The surface that this minibinder covered on its target, a DinB-like domain-containing protein from Flavobacteriales, was built from helices and the loops beside them. The helices offered aromatic and aliphatic side chains and several histidines, while the loops mixed greasy residues with lysines and exposed backbone. None of the binders described here was made or assayed, so every structure and every effect on binding is a computed prediction.

Target sequence: MTEAQILSRQLDKARELTRWYLSLMKTCDPYKTFEFDGKRFNSVIWEVGHLAMSENFLVNYLTYGPATKEDWFKQFAMGGDNKVTEEYPDFKEVLNSFKQIHNSTIEHINSLTDQDLDKPTKKEFNVADIKTVRDVIIHAIRHESIHTGHLGWLCKLHGVKSV

Starting binder, 82 residues: GKYLAEKAFNALAKKLLPILKEAWKTLDGEEGMEKIEAKLAEAGMTAEDLMDQAYDSWDPDDDDDDDDDNGMALFIAIDALQ

In silico complex, binder last:
Amino acid sequence: MTEAQILSRQLDKARELTRWYLSLMKTCDPYKTFEFDGKRFNSVIWEVGHLAMSENFLVNYLTYGPATKEDWFKQFAMGGDNKVTEEYPDFKEVLNSFKQIHNSTIEHINSLTDQDLDKPTKKEFNVADIKTVRDVIIHAIRHESIHTGHLGWLCKLHGVKSV
Amino acid sequence: GKYLAEKAFNALAKKLLPILKEAWKTLDGEEGMEKIEAKLAEAGMTAEDLMDQAYDSWDPDDDDDDDDDNGMALFIAIDALQ
């Protein structure tokens, strides 16, 4: 396997656990928020929308791949207060984008050469010493896993017994 | 949400980026976030306003690499930490 193929496999393996947690909550209300000590935690739809938006920017855009712009992406840029009367898009639309972006991302990463991986990111953003295409893909793998963990907690909050 | 004039927004983003980078580098997240929140308050912005304006300024079809597009860099930096 090439380095790019190893990286794409790592990202796709991280997504498998995300898909598993989502499958455990298939009948749960994805818009429901939970509170503890006056603080609201992100909903399932926020976590899915955030992963779709972030994969689009952290992988596809920064690695010279097929980035898109959806009007709703910015609704999932900041976590926290989801007490919303805010008009999130339909969850089916968000979930479809989540799936389609990931398929494009994996295809794109699999096409990268070692020279491509050494290129600077398309935009310098000056955080975490992420400088190369390789670096940002490594971070994207870590980022997915953080949100997989959030979905694990959401499973418990929804009363799912598997975690 | 509150939008600033384009020059003012870019100048704000330019000030916020080094605060975030330093906080990450030194693991002084609490102090770093306090400084960022203070700058936002001075500008009359929330963090959500900041991210909305930064996102709205991005054009994925624009190959013109502006040397002063600090808003998009800030959006990506904050998203990377979310």

Each variant was built on the incumbent, the best design up to that point, and compared with it. Mutated positions always belong to the binder, and the residues they touched belong to the target.

The first variant changed alanine 47 to valine in the binder's third helix, where the alanine only grazed Met78. The mutation was predicted to be harmless, and the starting design remained the incumbent. Valine rested against Met78, but this small hydrophobic contact apparently added little.

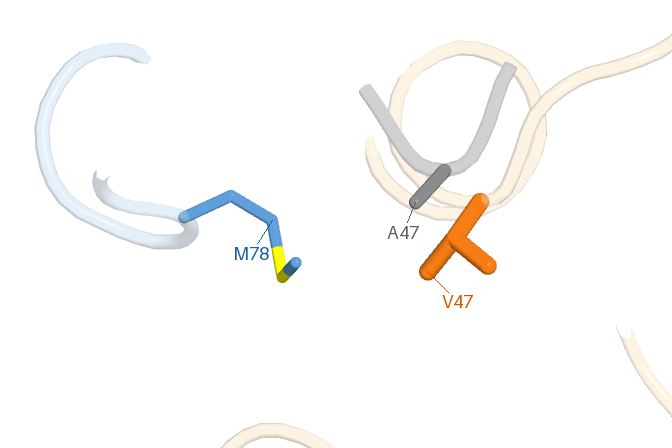
Alanine 47 to valine beside Met78, with the old side chain in gray, the new one in orange and the target in blue. Throughout, dashed lines are the polar contacts of just the one model drawn; the description keeps to bonds found in a majority of the models.

Isoleucine 76 to alanine and aspartate 79 to isoleucine came together in the fourth helix. The isoleucine had lain against Tyr61, Leu62, Lys123 and Phe125, and the aspartate against Met53 and Ser54, hydrogen bonding to the serine. The pair was predicted to be helpful and was carried forward. Ala76 sat against Phe57 and Phe125, while Ile79 gave up the hydrogen bond and touched Met53, Ser54, Leu58 and the target's Ala77. Removing a charge from greasy surroundings may have paid, as may relieving crowding at 76, but the two could not be separated.

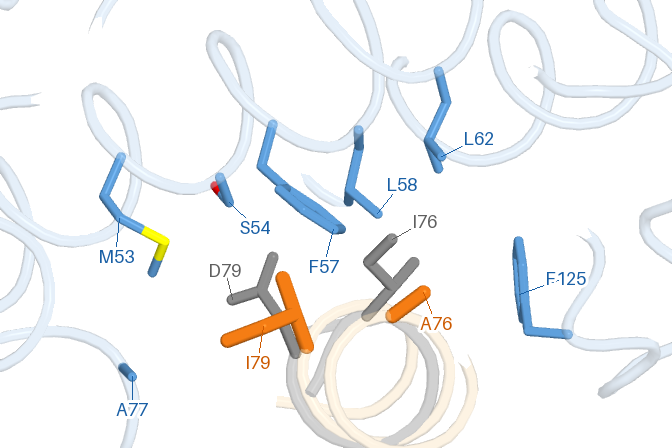
Isoleucine 76 to alanine and aspartate 79 to isoleucine, among Met53, Ser54, Phe57, Leu58 and Phe125.

The binder's alanine 77, which lay against Phe125 and Val127, was changed to leucine. The prediction was that this would be harmful. Leucine reached the same partners, while the binder's Ala73 lost touch with Phe125, suggesting that the extra bulk nudged the target loop away from the helix.

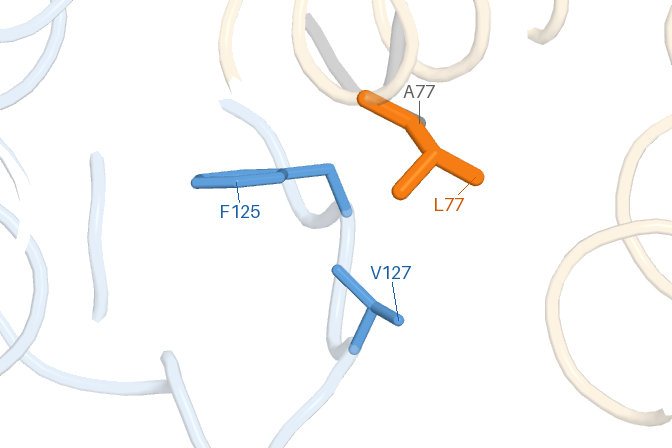
Alanine 77 to leucine, facing Phe125 and Val127.

In the first helix, lysine 21 to glutamate replaced a side chain that only brushed Asn126. Predicted to be helpful, this mutation entered the incumbent. Glutamate lay against Asn126 and hydrogen bonded to both its side chain and its backbone. A carboxylate can accept bonds from amide NH groups, as a lysine cannot, which probably explains the gain.

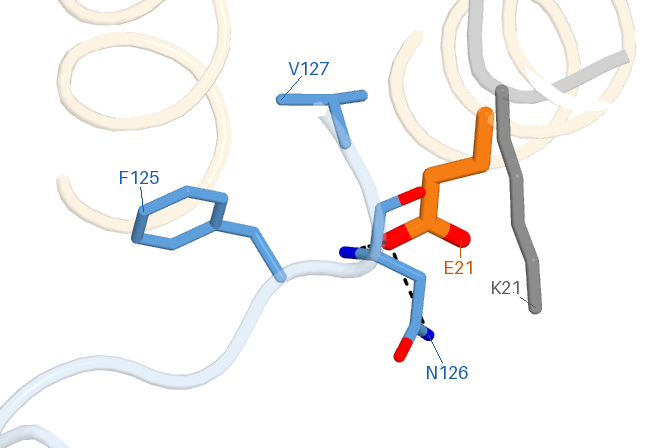
Lysine 21 to glutamate, with Phe125, Asn126 and Val127.

Alanine 77 to phenylalanine returned to the binder's methyl group beside Phe125 and Val127. It was predicted to be harmful and was dropped. The ring touched Asn126 and Val127 but not Phe125, and the binder's Glu21 lost its bond to the Asn126 backbone. As with leucine, a larger residue seemed to disturb the fit of this loop.

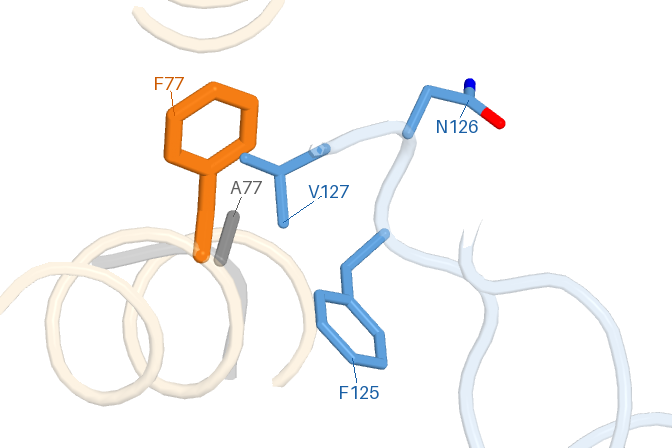
Alanine 77 to phenylalanine, beside Phe125, Asn126 and Val127.

Methionine 51 to phenylalanine altered a third-helix residue that leaned on Met78. This variant came out as harmful in the prediction. Phenylalanine touched Lys74 and the target's Ala77 as well as Met78, yet the binder's Glu21 lost its bond to the Asn126 backbone. A rigid ring may have shifted the binder where a flexible methionine could adapt.

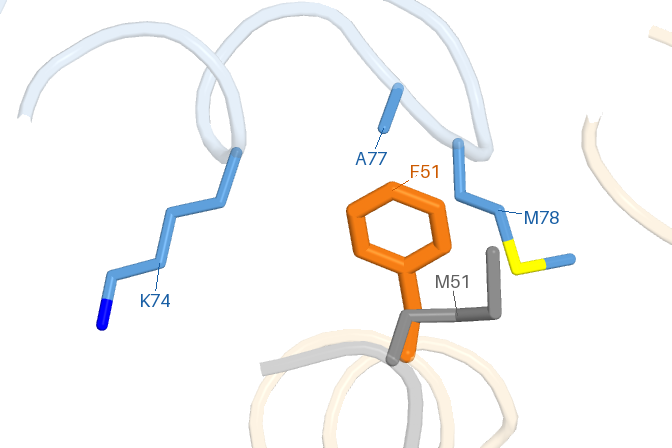
Methionine 51 to phenylalanine, near Lys74, Ala77 and Met78 of the target.

The next variant combined leucine 40 to isoleucine, at a second-helix site with no lasting target contact, and methionine 72 to isoleucine, at a fourth-helix site touching Phe57 and Lys123. Together they were predicted to be harmless, and neither was retained. Ile40 stayed out of the interface and Ile72 kept the same partners, as might be expected of conservative exchanges.

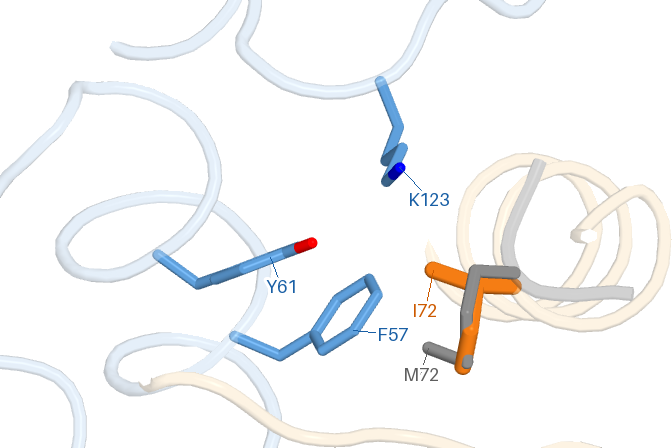
Methionine 72 to isoleucine, with Phe57, Tyr61 and Lys123.

Methionine 72 to isoleucine then reappeared with alanine 73 to serine and phenylalanine 75 to tyrosine. The methionine had touched Phe57 and Lys123, the alanine had skimmed Lys123, Glu124 and Phe125, and the phenylalanine had rested on Phe57. The set was predicted to be helpful, and all three joined the incumbent. Ile72 and Tyr75 kept their predecessors' partners, while Ser73 hydrogen bonded to the backbone of Glu124. That bond was a plausible source of the gain, although no variant tested the serine alone.

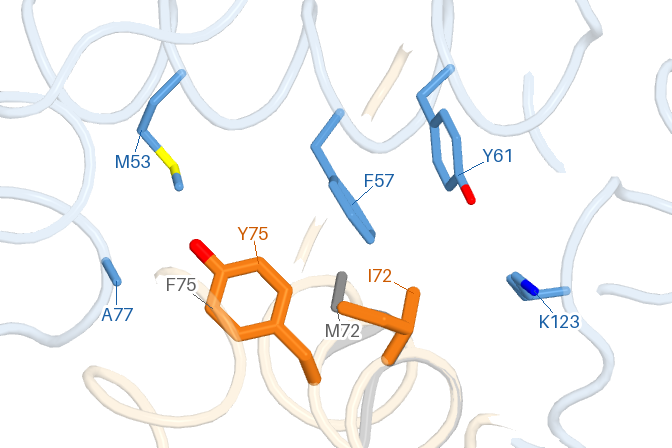
Methionine 72 to isoleucine and phenylalanine 75 to tyrosine, with Met53, Phe57, Tyr61 and Lys123.

Glutamate 21 to arginine was paired with alanine 76 to glutamine. The glutamate had been hydrogen bonded to Asn126, and the alanine had sat against Phe57 and Phe125. The predicted effect was very harmful. Arginine still touched Asn126 but no longer bonded to it. Glutamine reached Leu62 and bonded to the backbone of Lys123 and Glu124, while the binder's Ala77 and Leu81 lost Phe125 and Val127, respectively. Either the missing carboxylate or crowding at 76 could have been responsible.

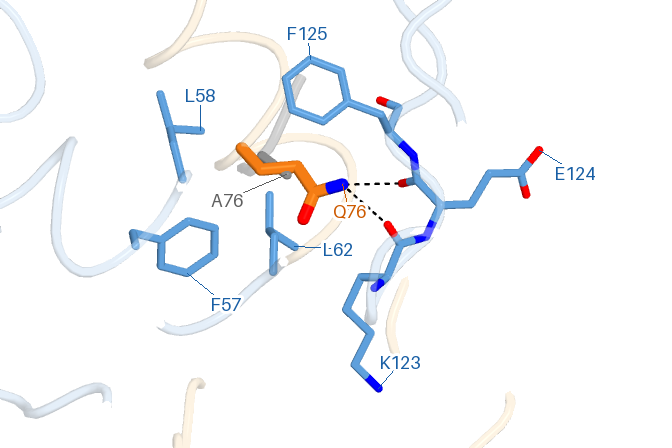
Alanine 76 to glutamine, among Phe57, Leu62, Lys123, Glu124 and Phe125.

Isoleucine 72 to phenylalanine enlarged the residue lying against Phe57 and Lys123. The mutation was predicted to be strongly harmful. The ring kept both partners and added Tyr61, so the contacts did not explain the result. Perhaps a site that accepted methionine and isoleucine had the wrong shape for a flat ring.

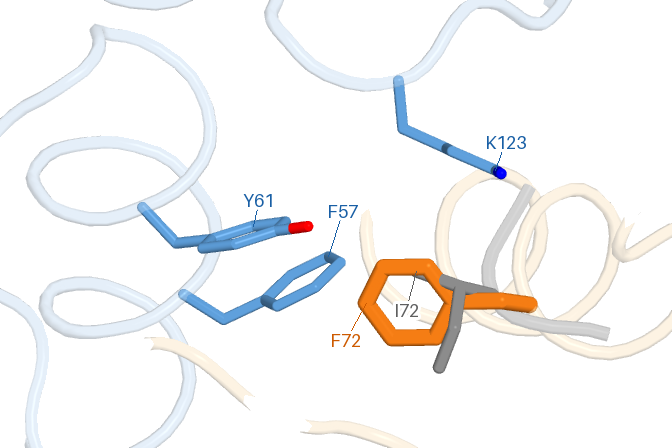
Isoleucine 72 to phenylalanine, beside Phe57, Tyr61 and Lys123.

Alanine 76 to proline changed the residue tucked against Phe57 and Phe125. Here too the prediction was of great harm. Proline kept both contacts, but the binder's Glu21 lost its bond to the Asn126 side chain. Lacking a backbone NH, proline probably strained the fourth helix in the midst of the interface.

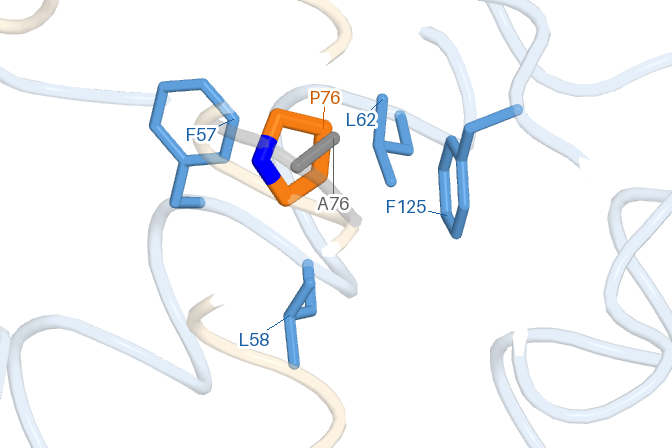
Alanine 76 to proline, with Phe57, Leu58, Leu62 and Phe125.

In the loop after the third helix, proline 60 to lysine removed a ring that rested on Lys69. This was predicted to be harmful. The lysine found no stable partner, and although the binder's Asp59 gained a salt bridge to Lys69, its Tyr55 and Asp56 lost their backbone bonds to that residue. The proline had likely held the loop in a shape that supported those bonds.

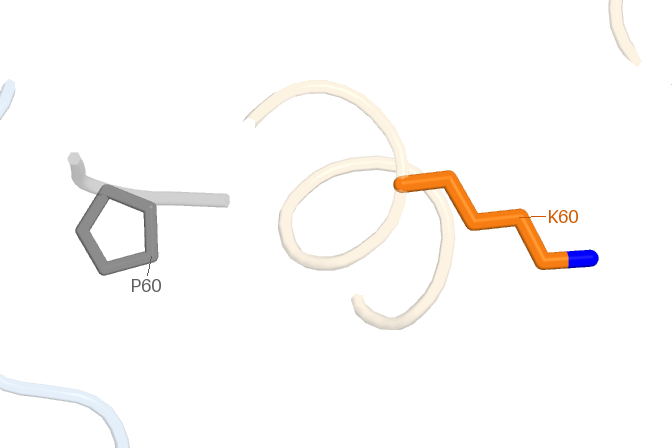
Proline 60 to lysine, with the old binder laid onto the new pose and no target residue near enough to be drawn.

Alanine 76 to tryptophan put the largest side chain where a methyl group had met Phe57 and Phe125. The variant was predicted to be very harmful. Tryptophan additionally reached Leu58, Leu62, Ile130 and Val136 and bonded to the Glu124 backbone, while the binder's Glu21 lost its bond to the Asn126 side chain. The added contacts probably reflected a ring forced into too little space.

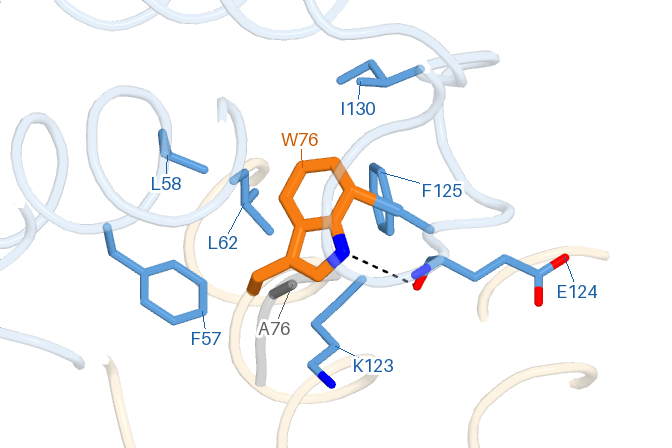
Alanine 76 to tryptophan, surrounded by Phe57, Leu58, Leu62, Glu124, Phe125 and Ile130.

Alanine 47 to leucine revisited the glancing contact with Met78. The change was predicted to be harmless and was not kept. Leucine settled against Met78 as valine had, suggesting a site with room to spare and little reward for filling it.

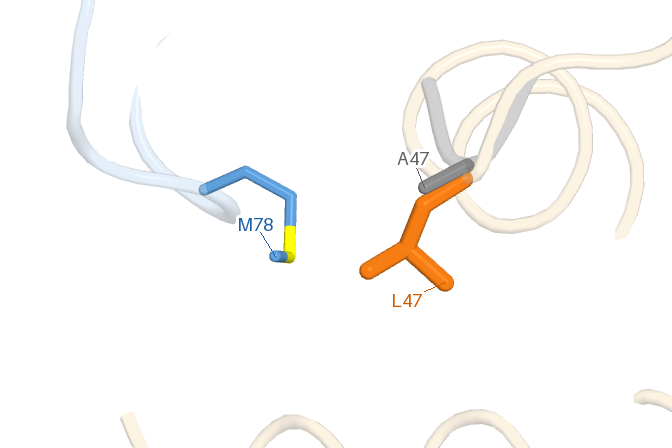
Alanine 47 to leucine, next to Met78.

Leucine 20 to glutamine, aspartate 56 to asparagine and glutamine 82 to methionine arrived together. The leucine had grazed Val127. The aspartate had made a salt bridge with Lys74 and a backbone bond to Lys69, and the terminal glutamine had touched Met78 and bonded through its backbone to His147. In combination they were predicted to be severely harmful. Met82 preserved the glutamine's contacts, but Gln20 had no steady partner, Asn56 scarcely reached either lysine, and the binder's Glu21 let go of Asn126 entirely. The lost polar anchors were likely causes, though no single mutation could be blamed.

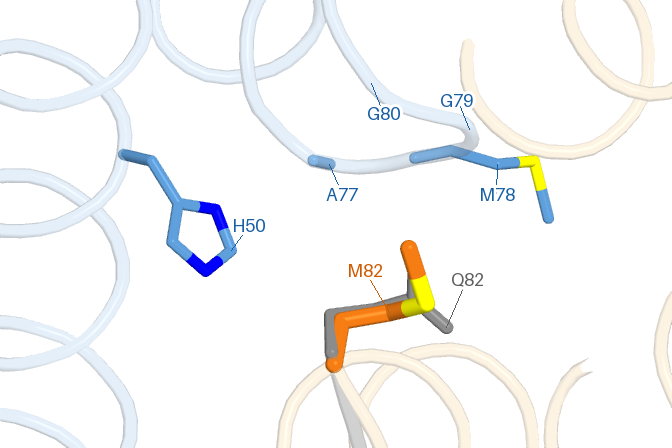
Glutamine 82 to methionine, near His50, Ala77, Met78, Gly79 and Gly80 of the target.

Alanine 76 to glutamate brought a charge to the site against Phe57 and Phe125. A strongly harmful effect was predicted. Glutamate kept those neighbors and reached Leu62, but found no salt bridge or hydrogen bond. Burying an unpaired carboxylate presumably added to the cost of bulk at this position.

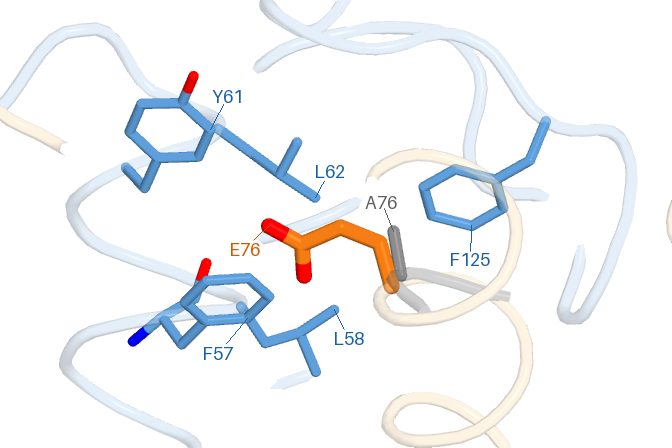
Alanine 76 to glutamate, among Phe57, Leu58, Tyr61, Leu62 and Phe125.

Aspartate 64 to proline fell in the binder's acidic loop, at a residue with no persistent target contact. It was predicted to be helpful, and the variant became the incumbent. Proline lay against the target's Tyr64 and Lys122. Nearby, the binder's Pro60 gained a backbone bond to Lys122, and its Asp62 touched and hydrogen bonded to Tyr61. Stiffening a flexible loop may have let the whole stretch settle onto the target.

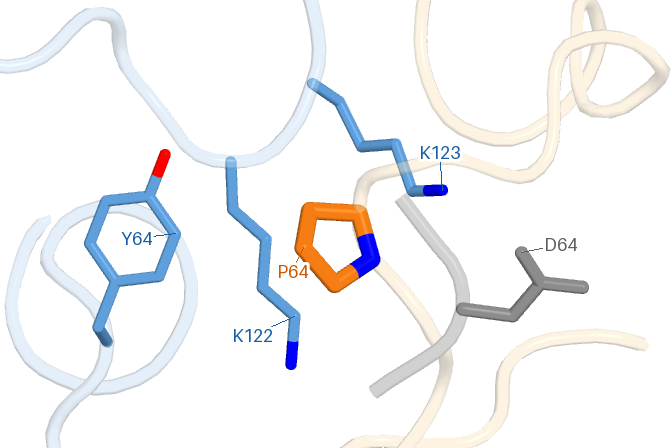
Aspartate 64 to proline, with the old binder laid onto the new pose, beside the target's Tyr64, Lys122 and Lys123.

Another variant joined glutamate 21 to asparagine, glutamate 48 to aspartate and alanine 77 to tyrosine. The original residues had, respectively, hydrogen bonded to Asn126, formed a salt bridge with Lys83, and rested on Phe125 and Val127. The combination was predicted to be harmful and was discarded. Asp48 kept the salt bridge, but Asn21 hardly reached Asn126, and Tyr77 retained only Val127. Both losses fitted earlier results at those positions, though their shares were unknown.

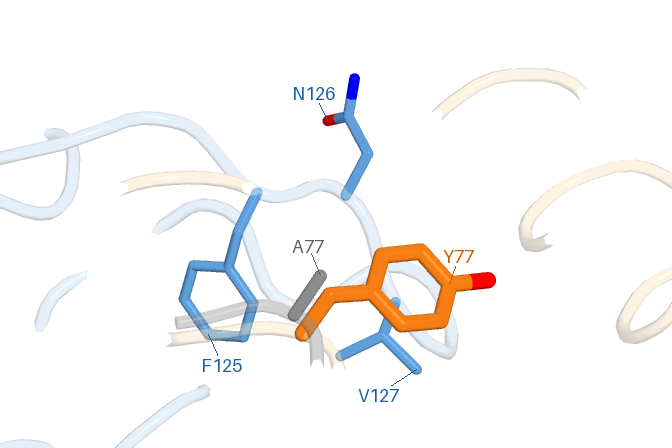
Alanine 77 to tyrosine, facing Phe125, Asn126 and Val127.

The best design overall was therefore the one that introduced Pro64, and it also carried Glu21, Ile72, Ser73, Tyr75, Ala76 and Ile79. It was predicted to be far better than the starting binder, with a confidently modelled interface.

Final binder: GKYLAEKAFNALAKKLLPILEEAWKTLDGEEGMEKIEAKLAEAGMTAEDLMDQAYDSWDPDDDPDDDDDNGISLYAAIIALQ

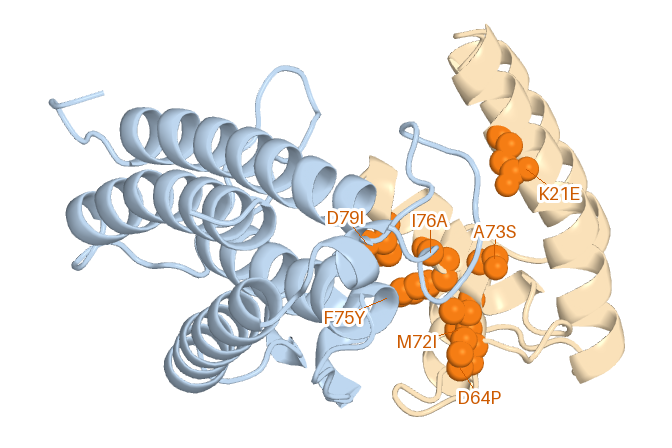
The whole final complex, with the target in pale blue, the binder in pale orange and the side chains that differ from the start as orange spheres.

Taken together, the predictions favored a closely fitting fourth helix laid across the target's Phe57, Phe125 and Val127. The preferred binder had alanines at 76 and 77, an aliphatic residue at 72, an aromatic one at 75, and isoleucine at 79 facing Met53 and Leu58. Around this core, the favored design used Glu21 to hydrogen bond to the target's Asn126, Ser73 to reach the backbone of Glu124, and Asp56 to pair with Lys74, although the evidence for positions 56, 73, 75 and 79 came only from combined mutations. The binder's Tyr55 and Trp58, never varied, lay along the target loop around Lys69, and prolines were favored at binder positions 60 and 64. Position 47 accepted larger aliphatic residues without predicted benefit. The predictions argued against bulk at 76 or 77, proline or charge at 76, phenylalanine at 51 or 72, and changes that loosened the hold on the target's Asn126 or Lys69, even when new contacts appeared in exchange.